Interviewer: The target is an SNase domain-containing nuclease from Oleidesulfovibrio alaskensis.

Target sequence: MSISMRVLHIAAQLCLWCLAAAAHAGPLQSPAAAVMPYAPAAARVVRVVDGDTLIVDIDTYPPVFGQAIPVRLAGCDTPELNDPDPRLRALAVAAREFVRQVLSDAPVELHDIGRGKYFRIIARVRVAGQDLSTLLLQAGLAVPYAGGKRPDHSVLLTAATAAP

Starting binder: EREREREREREGEGGMSPEELERGKALGSKFLKIYKELKKEAAANGNEMDLEEFSNKYQKLIADFLQ

Co-folded model of the target and the binder:
């Protein structure tokens, strides 16, 4: 029995809990009914700010609403680039780079578009037939989040370090 | 548009050391490699990605990252 078997088991349990939480908070149970969603919109990614926040252009929107508009991914929360824990900062950069590479040359669609805090859009982002929040959750780069108090990202570190 | 592009660049360069940025970029590339492998396998089989296999391969990457 090796240490890698224990780390694998614990990380698998955490991934399963994240997947179960994502399924539990899935689109049918999300606050989509409390938000008046716009029709799906094609968007061009201008910049990836962090793993769960994009800046996009939506050419079909009036410029005041569609140019350089921040989009927050619905359904997940990635670590912050300015987290005080350097391990979480590294995961935040990894999430941003993962998203940048997945999105780099692909068109995206925004679904379940709603209004977020300040001047943000909250939406599910689809690329090449995949939901970006689902990919981040499956990659262990984000925790499930449906609104309210932000979750503790340190759970992303616990599975990997539980079996030194 | 030009001002928007400059603001985009400045926002992406927030306060990390070069070493932190490079570690995170390297980790992100490794995550993407796993994603591409499993997407390719799913496409070859006409199926969605195998989430259990994704989870297993991914756990090894996290363990290596946190050494």
């Amino acid at each position: 029995m090796s240490i890698s078997m224990r780390v694998l088991h614990i990380a698998a349990q955490l991934c399963l809990w994240c997947l179960a939480a994502a399924a539990h908070a899935g689109p049918l149970q999300s606050p989509a009914a409390a938000v008046m969603p716009y029709a799906p919109a094609a968007a061009r990614v201008v910049r990836v700010v962090d793993g769960d926040t994009l800046i996009v252009d939506i050419d079909t929107y009036p410029p005041v609403f569609g140019q350089a508009i921040p989009v927050r991914l619905a359904g997940c929360d990635t670590p912050e680039l300015n987290d005080p824990d350097p391990r979480l900062r590294a995961l935040a950069v990894a999430a941003r780079e993962f998203v940048r590479q997945v999105l780099s040359d692909a068109p995206v669609e925004l679904h379940d578009i709603g209004r977020g805090k300040y001047f943000r859009i909250i939406a599910r982002v689809r690329v090449a037939g995949q939901d970006l929040s689902t990919l981040l959750l499956q990659a262990g780069l984000a925790v499930p989040y449906a609104g309210g108090k932000r979750p503790d990202h340190s759970v992303l570190l616990t599975a990997a370090t539980a079996a030194p | 548009e030009r001002e928007r592009e400059r603001e985009r660049e400045r926002e992406g360069e927030g306060g990390m050391s070069p070493e932190e940025l490079e570690r995170g970029k390297a980790l992100g590339s490794k995550f993407l490699k796993i994603y591409k492998e499993l997407k390719k396998e799913a496409a070859a089989n006409g199926n969605e990605m195998d989430l259990e296999e994704f989870s297993n391969k991914y756990q090894k990457l996290i363990a290596d990252f946190l050494q």

Designer: All structures and outcomes here are model predictions, untested by experiment.

Interviewer: Binder leucine 32, in helix 2, rests against target Gln101 and Val102. Suppose it becomes phenylalanine. Is the binder poorer?

Designer: No, it is predicted to be far better, and becomes the parent sequence. Phe32 keeps those partners, perhaps covering them more fully with its ring. Binder Ile62 gains target Leu91, while binder Phe31 loses target Ala94.

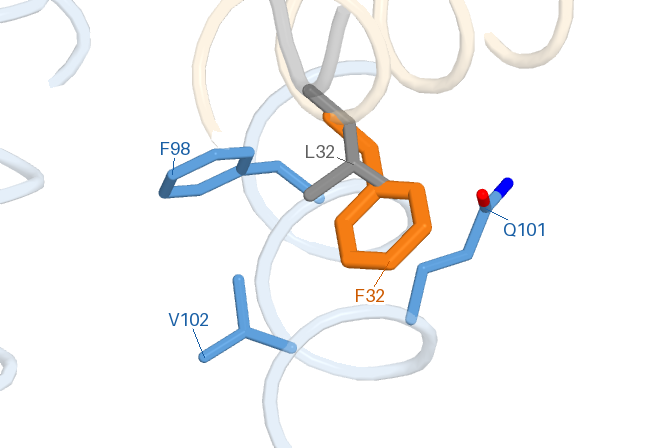
Leucine 32 to phenylalanine beside Phe98, Gln101 and Val102, with the old side chain gray, the new orange and target residues blue. Throughout, dashed lines are the polar contacts of just the one model drawn; only those that persist from model to model count as bonds in the text.

Interviewer: Take methionine 16 to isoleucine, glutamate 20 to glycine, leucine 27 to alanine and leucine 51 to phenylalanine. On the target, these currently touch Arg89 and Val93, form a salt bridge with Arg89, meet Ala94 and graze Gln138, respectively. Is this candidate less sticky?

Designer: Yes, far less in the prediction, with no reliable placement. Losing a charge pair and nonpolar bulk may contribute, but the edits cannot be separated.

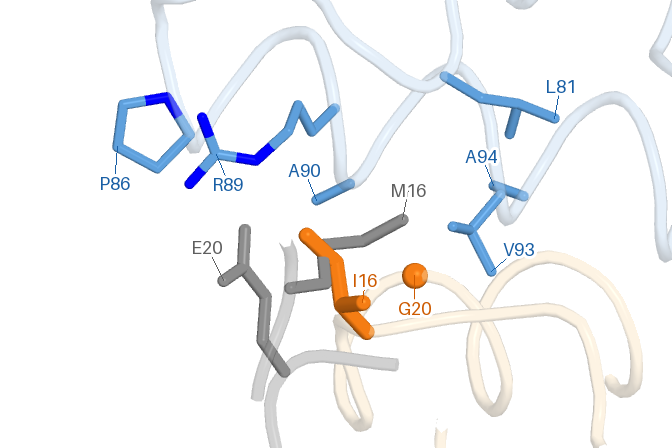
Methionine 16 to isoleucine and glutamate 20 to glycine near target Arg89 and Val93.

Interviewer: How does binding shift with leucine 21 to isoleucine, lysine 25 to arginine, leucine 27 to valine and phenylalanine 32 to arginine? These helix 2 residues currently lie along target Val93, Ala94, Glu97, Gln101 and Val102.

Designer: It is predicted to weaken greatly, leaving no dependable pose. A charge against target Val102 is one suspect among the edits.

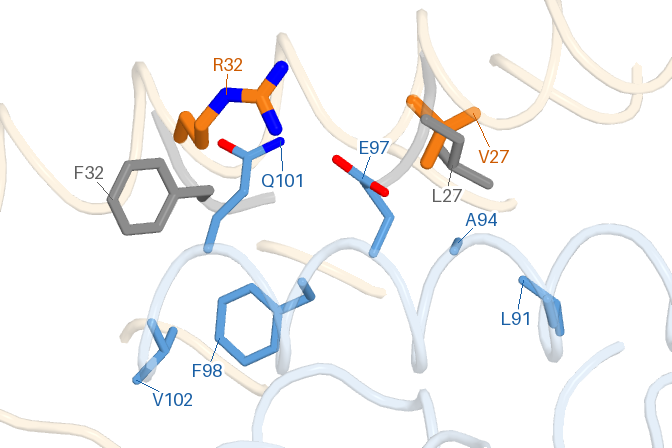
Phenylalanine 32 to arginine and leucine 27 to valine, overlaid on the earlier pose, near target Ala94, Gln101 and Val102.

Interviewer: What do you expect from arginine 2 to threonine, a loop position without lasting target contact?

Designer: Binding comparable to the parent sequence, which stays. The modelled pose moves, but threonine also finds no steady partner.

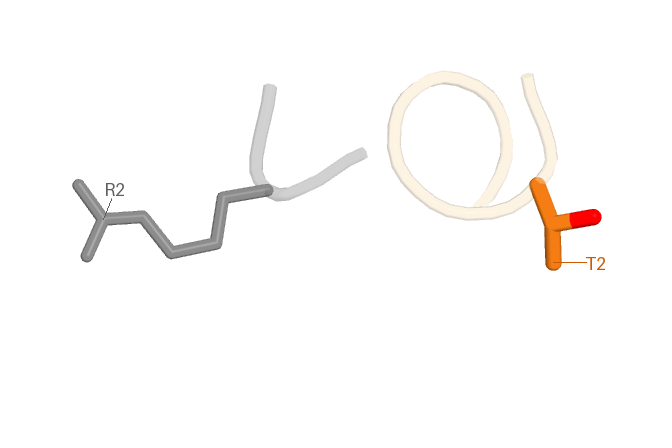
Arginine 2 to threonine, with the old binder overlaid on the new pose and no target residue nearby.

Interviewer: Phenylalanine 65, in helix 3, sits on target Ala90. Would histidine make a poorer binder?

Designer: Yes, the prediction is poorer. His65 only brushes Ala90, although binder Leu51 settles against target Gln138. A smaller, polar ring probably covers that methyl group less well.

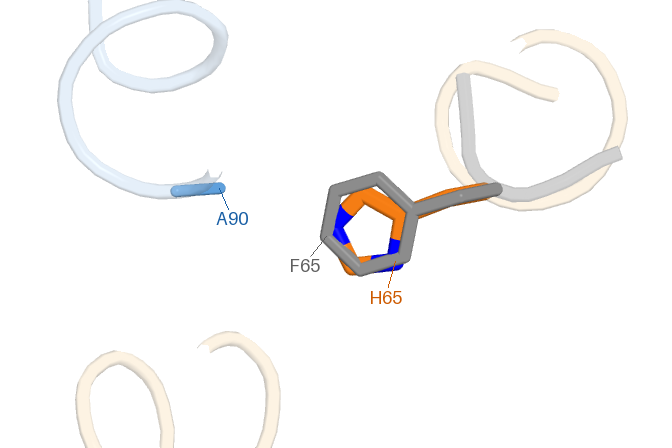
Phenylalanine 65 to histidine beside target Ala90.

Interviewer: With glutamine 59 to tryptophan, where helix 3 meets target Ala163, is the binder less sticky?

Designer: Yes, much less, as modelled. Trp59 still touches Ala163, but the pose changes. The rigid ring may fit awkwardly, though the contacts leave the loss unexplained.

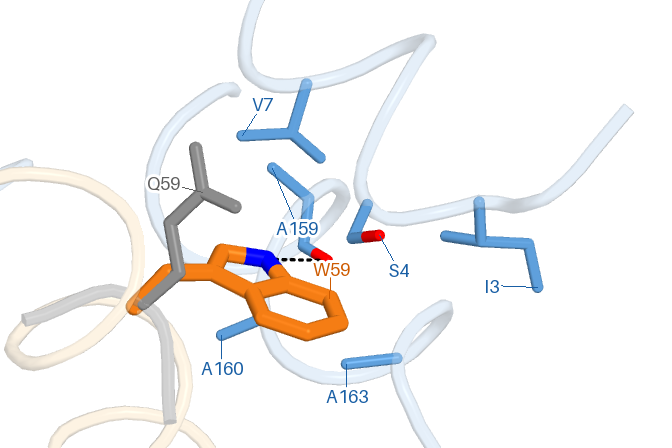
Glutamine 59 to tryptophan, with the old binder overlaid on the new pose, near target Ala159, Ala160 and Ala163.

Interviewer: Phenylalanine 31, in helix 2, contacts target Phe98, Ala139 and Leu141. How does isoleucine shift binding?

Designer: It is predicted to strengthen, giving a new parent sequence. Ile31 keeps Phe98 and Leu141, and its smaller size may let the helices reseat. In the shifted pose, binder Phe32 reaches target Phe98, binder Leu51 meets target Gln138, and binder Tyr58 hydrogen-bonds to Gln138's backbone. Binder Ile62 loses target Gly140.

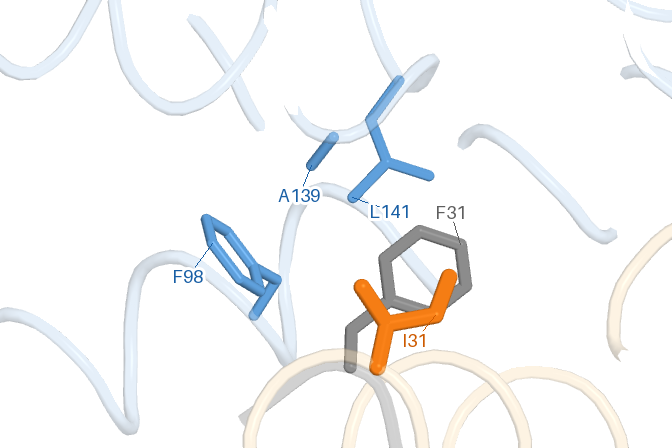
Phenylalanine 31 to isoleucine among target Phe98, Ala139 and Leu141.

Interviewer: What is expected of glycine 24 to isoleucine, where helix 2 skims target Ala90, Val93 and Ala94?

Designer: Severely impaired binding, without a credible pose. The gap is probably too narrow for a bulky, branched side chain.

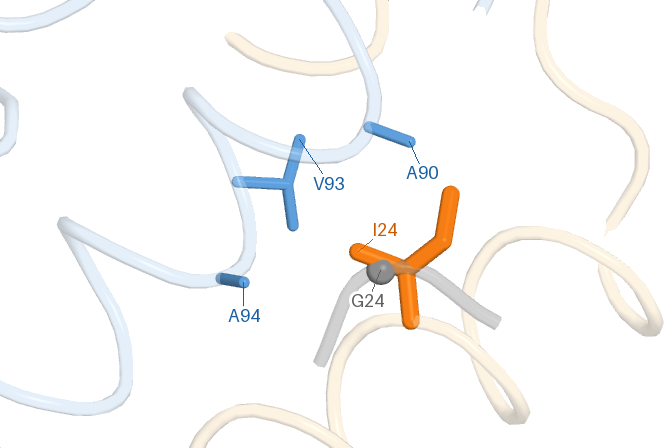
Glycine 24 to isoleucine facing target Ala90, Val93 and Ala94.

Interviewer: Suppose we change glycine 14 to asparagine, at a loop position lacking steady target contact. Is the binder poorer?

Designer: No, it is predicted to be about as good. Asn14 finds no lasting partner either, and the parent sequence stays.

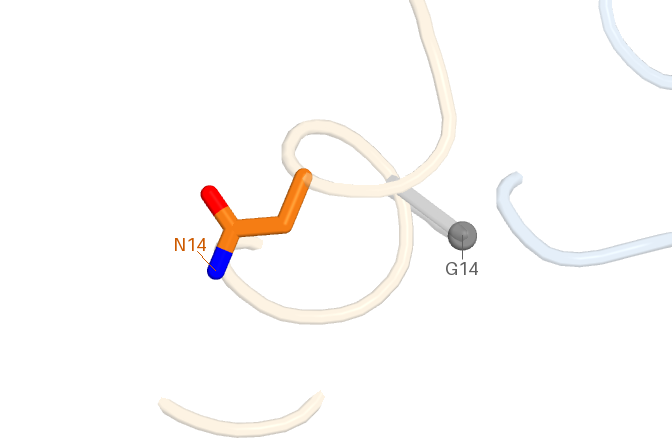
Glycine 14 to asparagine, with the old binder overlaid on the new pose and no target residue nearby.

Interviewer: Serine 29, in helix 2, hydrogen-bonds to target Gln101. Is an alanine version less sticky?

Designer: No, about equally sticky in the model, so serine stays. Ala29 just grazes target Glu97 and Gln101, suggesting the bond adds little.

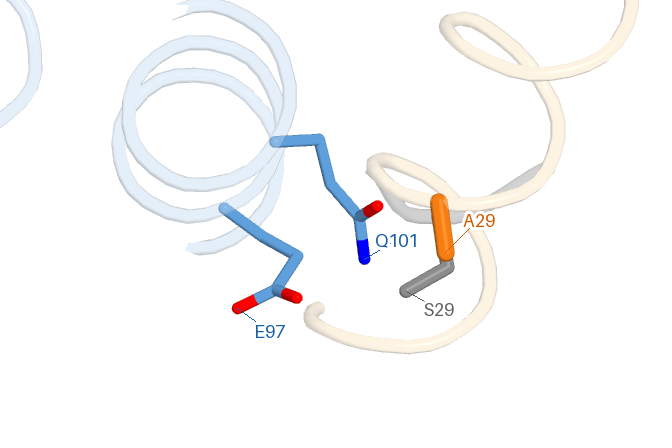
Serine 29 to alanine near target Glu97 and Gln101.

Interviewer: Consider glycine 24 to alanine, lysine 25 to valine, phenylalanine 54 to tyrosine and glutamine 59 to arginine. On the target, Gly24 skims Ala90, Val93 and Ala94, Lys25 lies near the like-charged Arg100, Phe54 touches Gln138 and Ala139, and Gln59 brushes Ala159 and Ala160. How does binding shift?

Designer: It is predicted to strengthen, and this becomes the parent sequence. Ala24 nestles against target Ala90 and Val93, and Val25 meets target Glu97. Arg59 lies along target Ala160 and Pro164 and hydrogen-bonds to Ala162's backbone, while Tyr54 loses steady contact. As the pose shifts, binder Ile62 regains target Gly140, but binder Glu20 loses its salt bridge, and binder Leu51 and Tyr58 lose their respective contact and hydrogen bond with target Gln138. Filling a gap, relieving repulsion and the new bond could each help, but no edit can be credited alone.

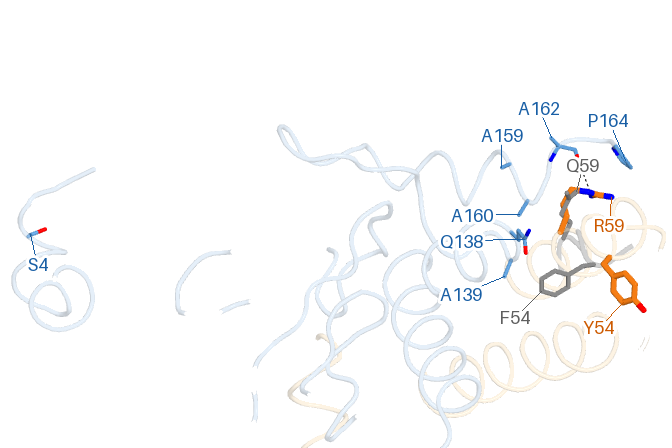
Glutamine 59 to arginine and phenylalanine 54 to tyrosine near target Gln138, Ala139, Ala160, Ala162 and Pro164.

Interviewer: Glycine 14 now grazes target Leu81, Asn82 and Arg89. What do you expect from asparagine here?

Designer: Comparable binding, so glycine remains. Asn14 forms a backbone hydrogen bond to Arg89, apparently worth little in this loop.

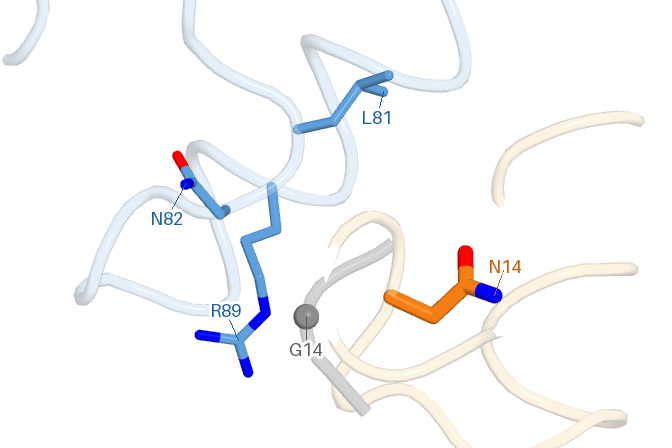
Glycine 14 to asparagine near target Leu81, Asn82 and Arg89.

Interviewer: Would arginine 10 to glutamine, in helix 1 and without steady target contact, make a poorer binder?

Designer: No, the prediction is about the same, probably because glutamine also stays off the interface. The edit is not kept.

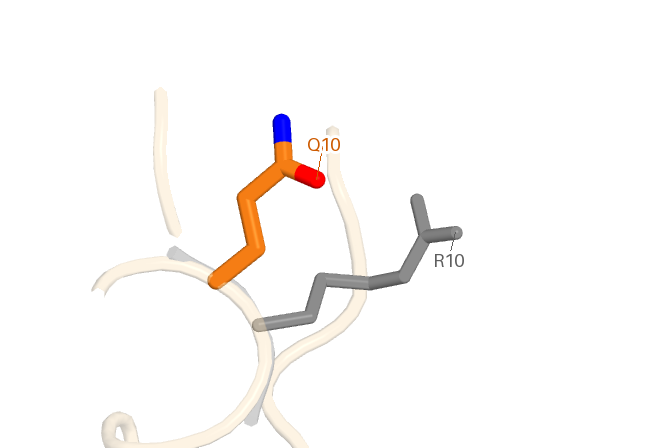
Arginine 10 to glutamine, with no target residue nearby.

Interviewer: Take glycine 14 to histidine, leucine 27 to phenylalanine, isoleucine 31 to lysine and tyrosine 35 to valine. Gly14 grazes target Leu81, Asn82 and Arg89, while the others cover target Ala94, Phe98, Val102, Leu135 and Leu141. Is the candidate less sticky?

Designer: Yes, far less as predicted, with no trustworthy placement. Burying lysine in that greasy patch and removing tyrosine's ring are plausible causes, neither isolated.

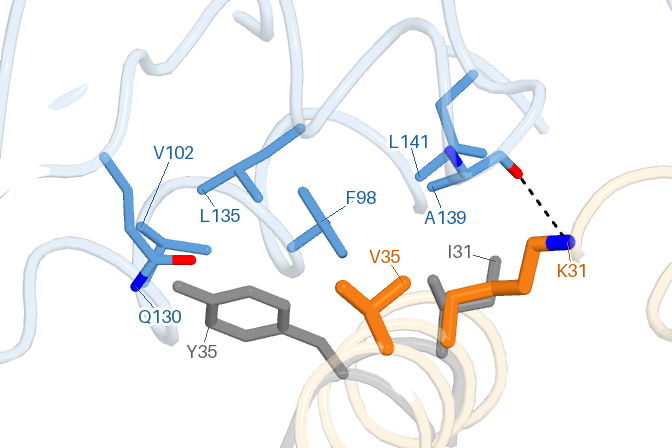
Isoleucine 31 to lysine and tyrosine 35 to valine near target Phe98, Val102, Leu135 and Leu141.

Interviewer: In this parent sequence, serine 29 still hydrogen-bonds to target Gln101. How does alanine shift binding?

Designer: Hardly at all, the model predicts. Ala29 lightly touches target Glu97 and Gln101, and the bond again seems dispensable. Serine stays.

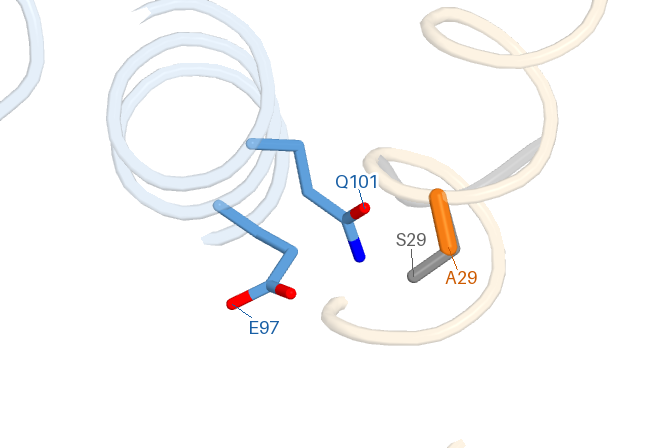
Serine 29 to alanine beside target Glu97 and Gln101.

Interviewer: What is expected of glycine 14 to histidine, glycine 28 to methionine, asparagine 56 to aspartate and tyrosine 58 to glutamate? On the target, Gly14 skims the Leu81 region, Gly28 skims Ala94, Glu97 and Phe98, Asn56 brushes Pro164, and Tyr58 rests on Gln138 and Ala139.

Designer: Greatly impaired binding, with no convincing pose. Methionine may crowd the helix contact, and glutamate replaces a packing ring with charge, but the blame cannot be divided.

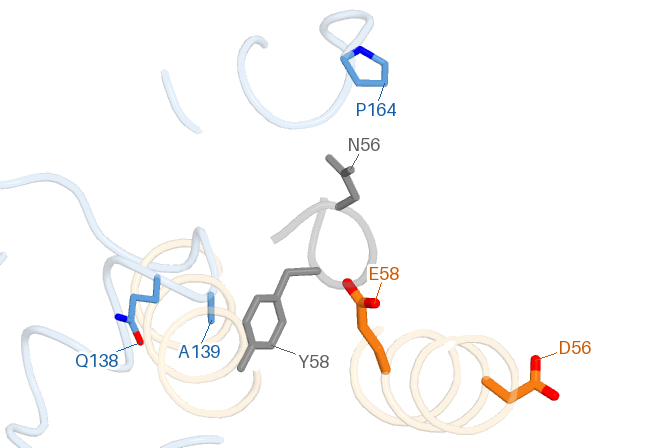
Tyrosine 58 to glutamate and asparagine 56 to aspartate, overlaid on the earlier pose, near target Gln138, Ala139 and Pro164.

Interviewer: Leucine 66, in helix 3, touches target Arg87 and Leu157. Would tryptophan make a poorer binder?

Designer: Yes, a far poorer one in the prediction. Trp66 keeps both and adds target Ala90, but binder Tyr35 loses target Val102. The larger ring may disturb seating elsewhere.

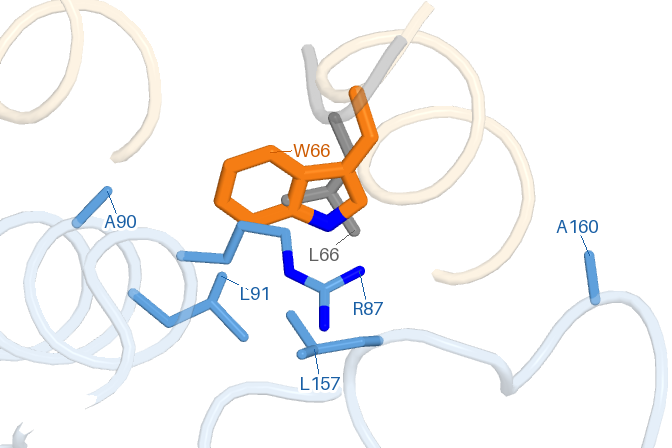
Leucine 66 to tryptophan near target Arg87, Ala90 and Leu157.

Interviewer: Consider methionine 16 to lysine, alanine 24 to glutamine, tyrosine 35 to methionine and isoleucine 62 to phenylalanine. On the target, the first two cover Val93 and Ala90, Tyr35 meets Phe98, Val102 and Leu135, and Ile62 meets Gly140 and Ala160. Is this less sticky?

Designer: Yes, much less as modelled, and no pose is reliable. Glutamine may overfill position 24, as isoleucine seemed to, though the other edits could contribute.

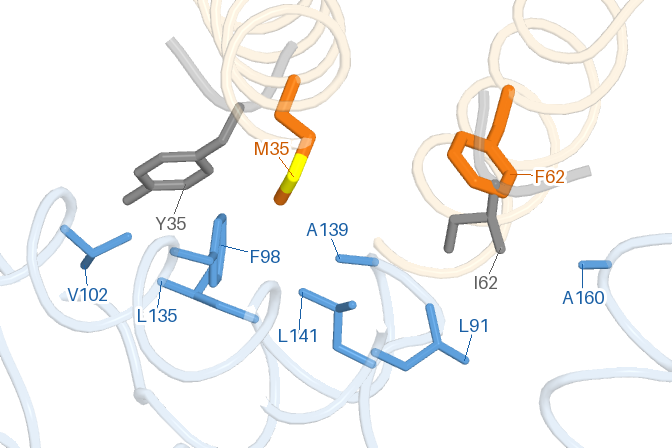
Tyrosine 35 to methionine and isoleucine 62 to phenylalanine, overlaid on the earlier pose, near target Phe98, Val102, Leu135 and Ala160.

Interviewer: Which design is best overall?

Designer: The parent sequence carrying Ala24, Val25, Ile31, Phe32, Tyr54 and Arg59. It is predicted to bind far better than the start, with a confidently modelled interface.

Final sequence: EREREREREREGEGGMSPEELERAVALGSKIFKIYKELKKEAAANGNEMDLEEYSNKYRKLIADFLQ

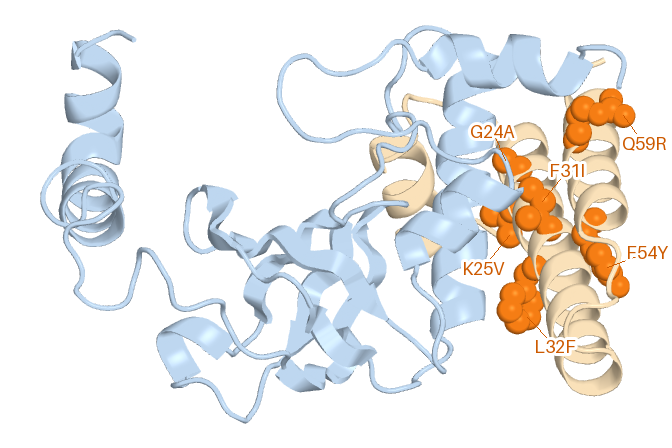
The final complex, with the target pale blue, the binder pale orange and side chains differing from the start as orange spheres.

Interviewer: What does this target want from a binder?

Designer: The predictions favor a closely fitted, mostly nonpolar face on helices 2 and 3. Binder Ile31, Phe32 and Tyr35 cover the target patch of Phe98, Val102, Leu135 and Leu141, with isoleucine preferred over phenylalanine at 31 and phenylalanine over leucine at 32. Position 24 suits something small against target Ala90 and Val93, supported by binder Met16, Leu21 and Leu27 along target Val93 and Ala94.

On helix 3, the predictions favor Phe65 over histidine and Leu66 over tryptophan, with Tyr58 and Ile62 adding packing. Val25 and Arg59 fit, though their benefit is seen only in combination. The edits at binder positions 2, 10, 14 and 29 matter little on their own. Avoid bulk at 24, tryptophan at 59 or 66 and, more tentatively, charges in the nonpolar center.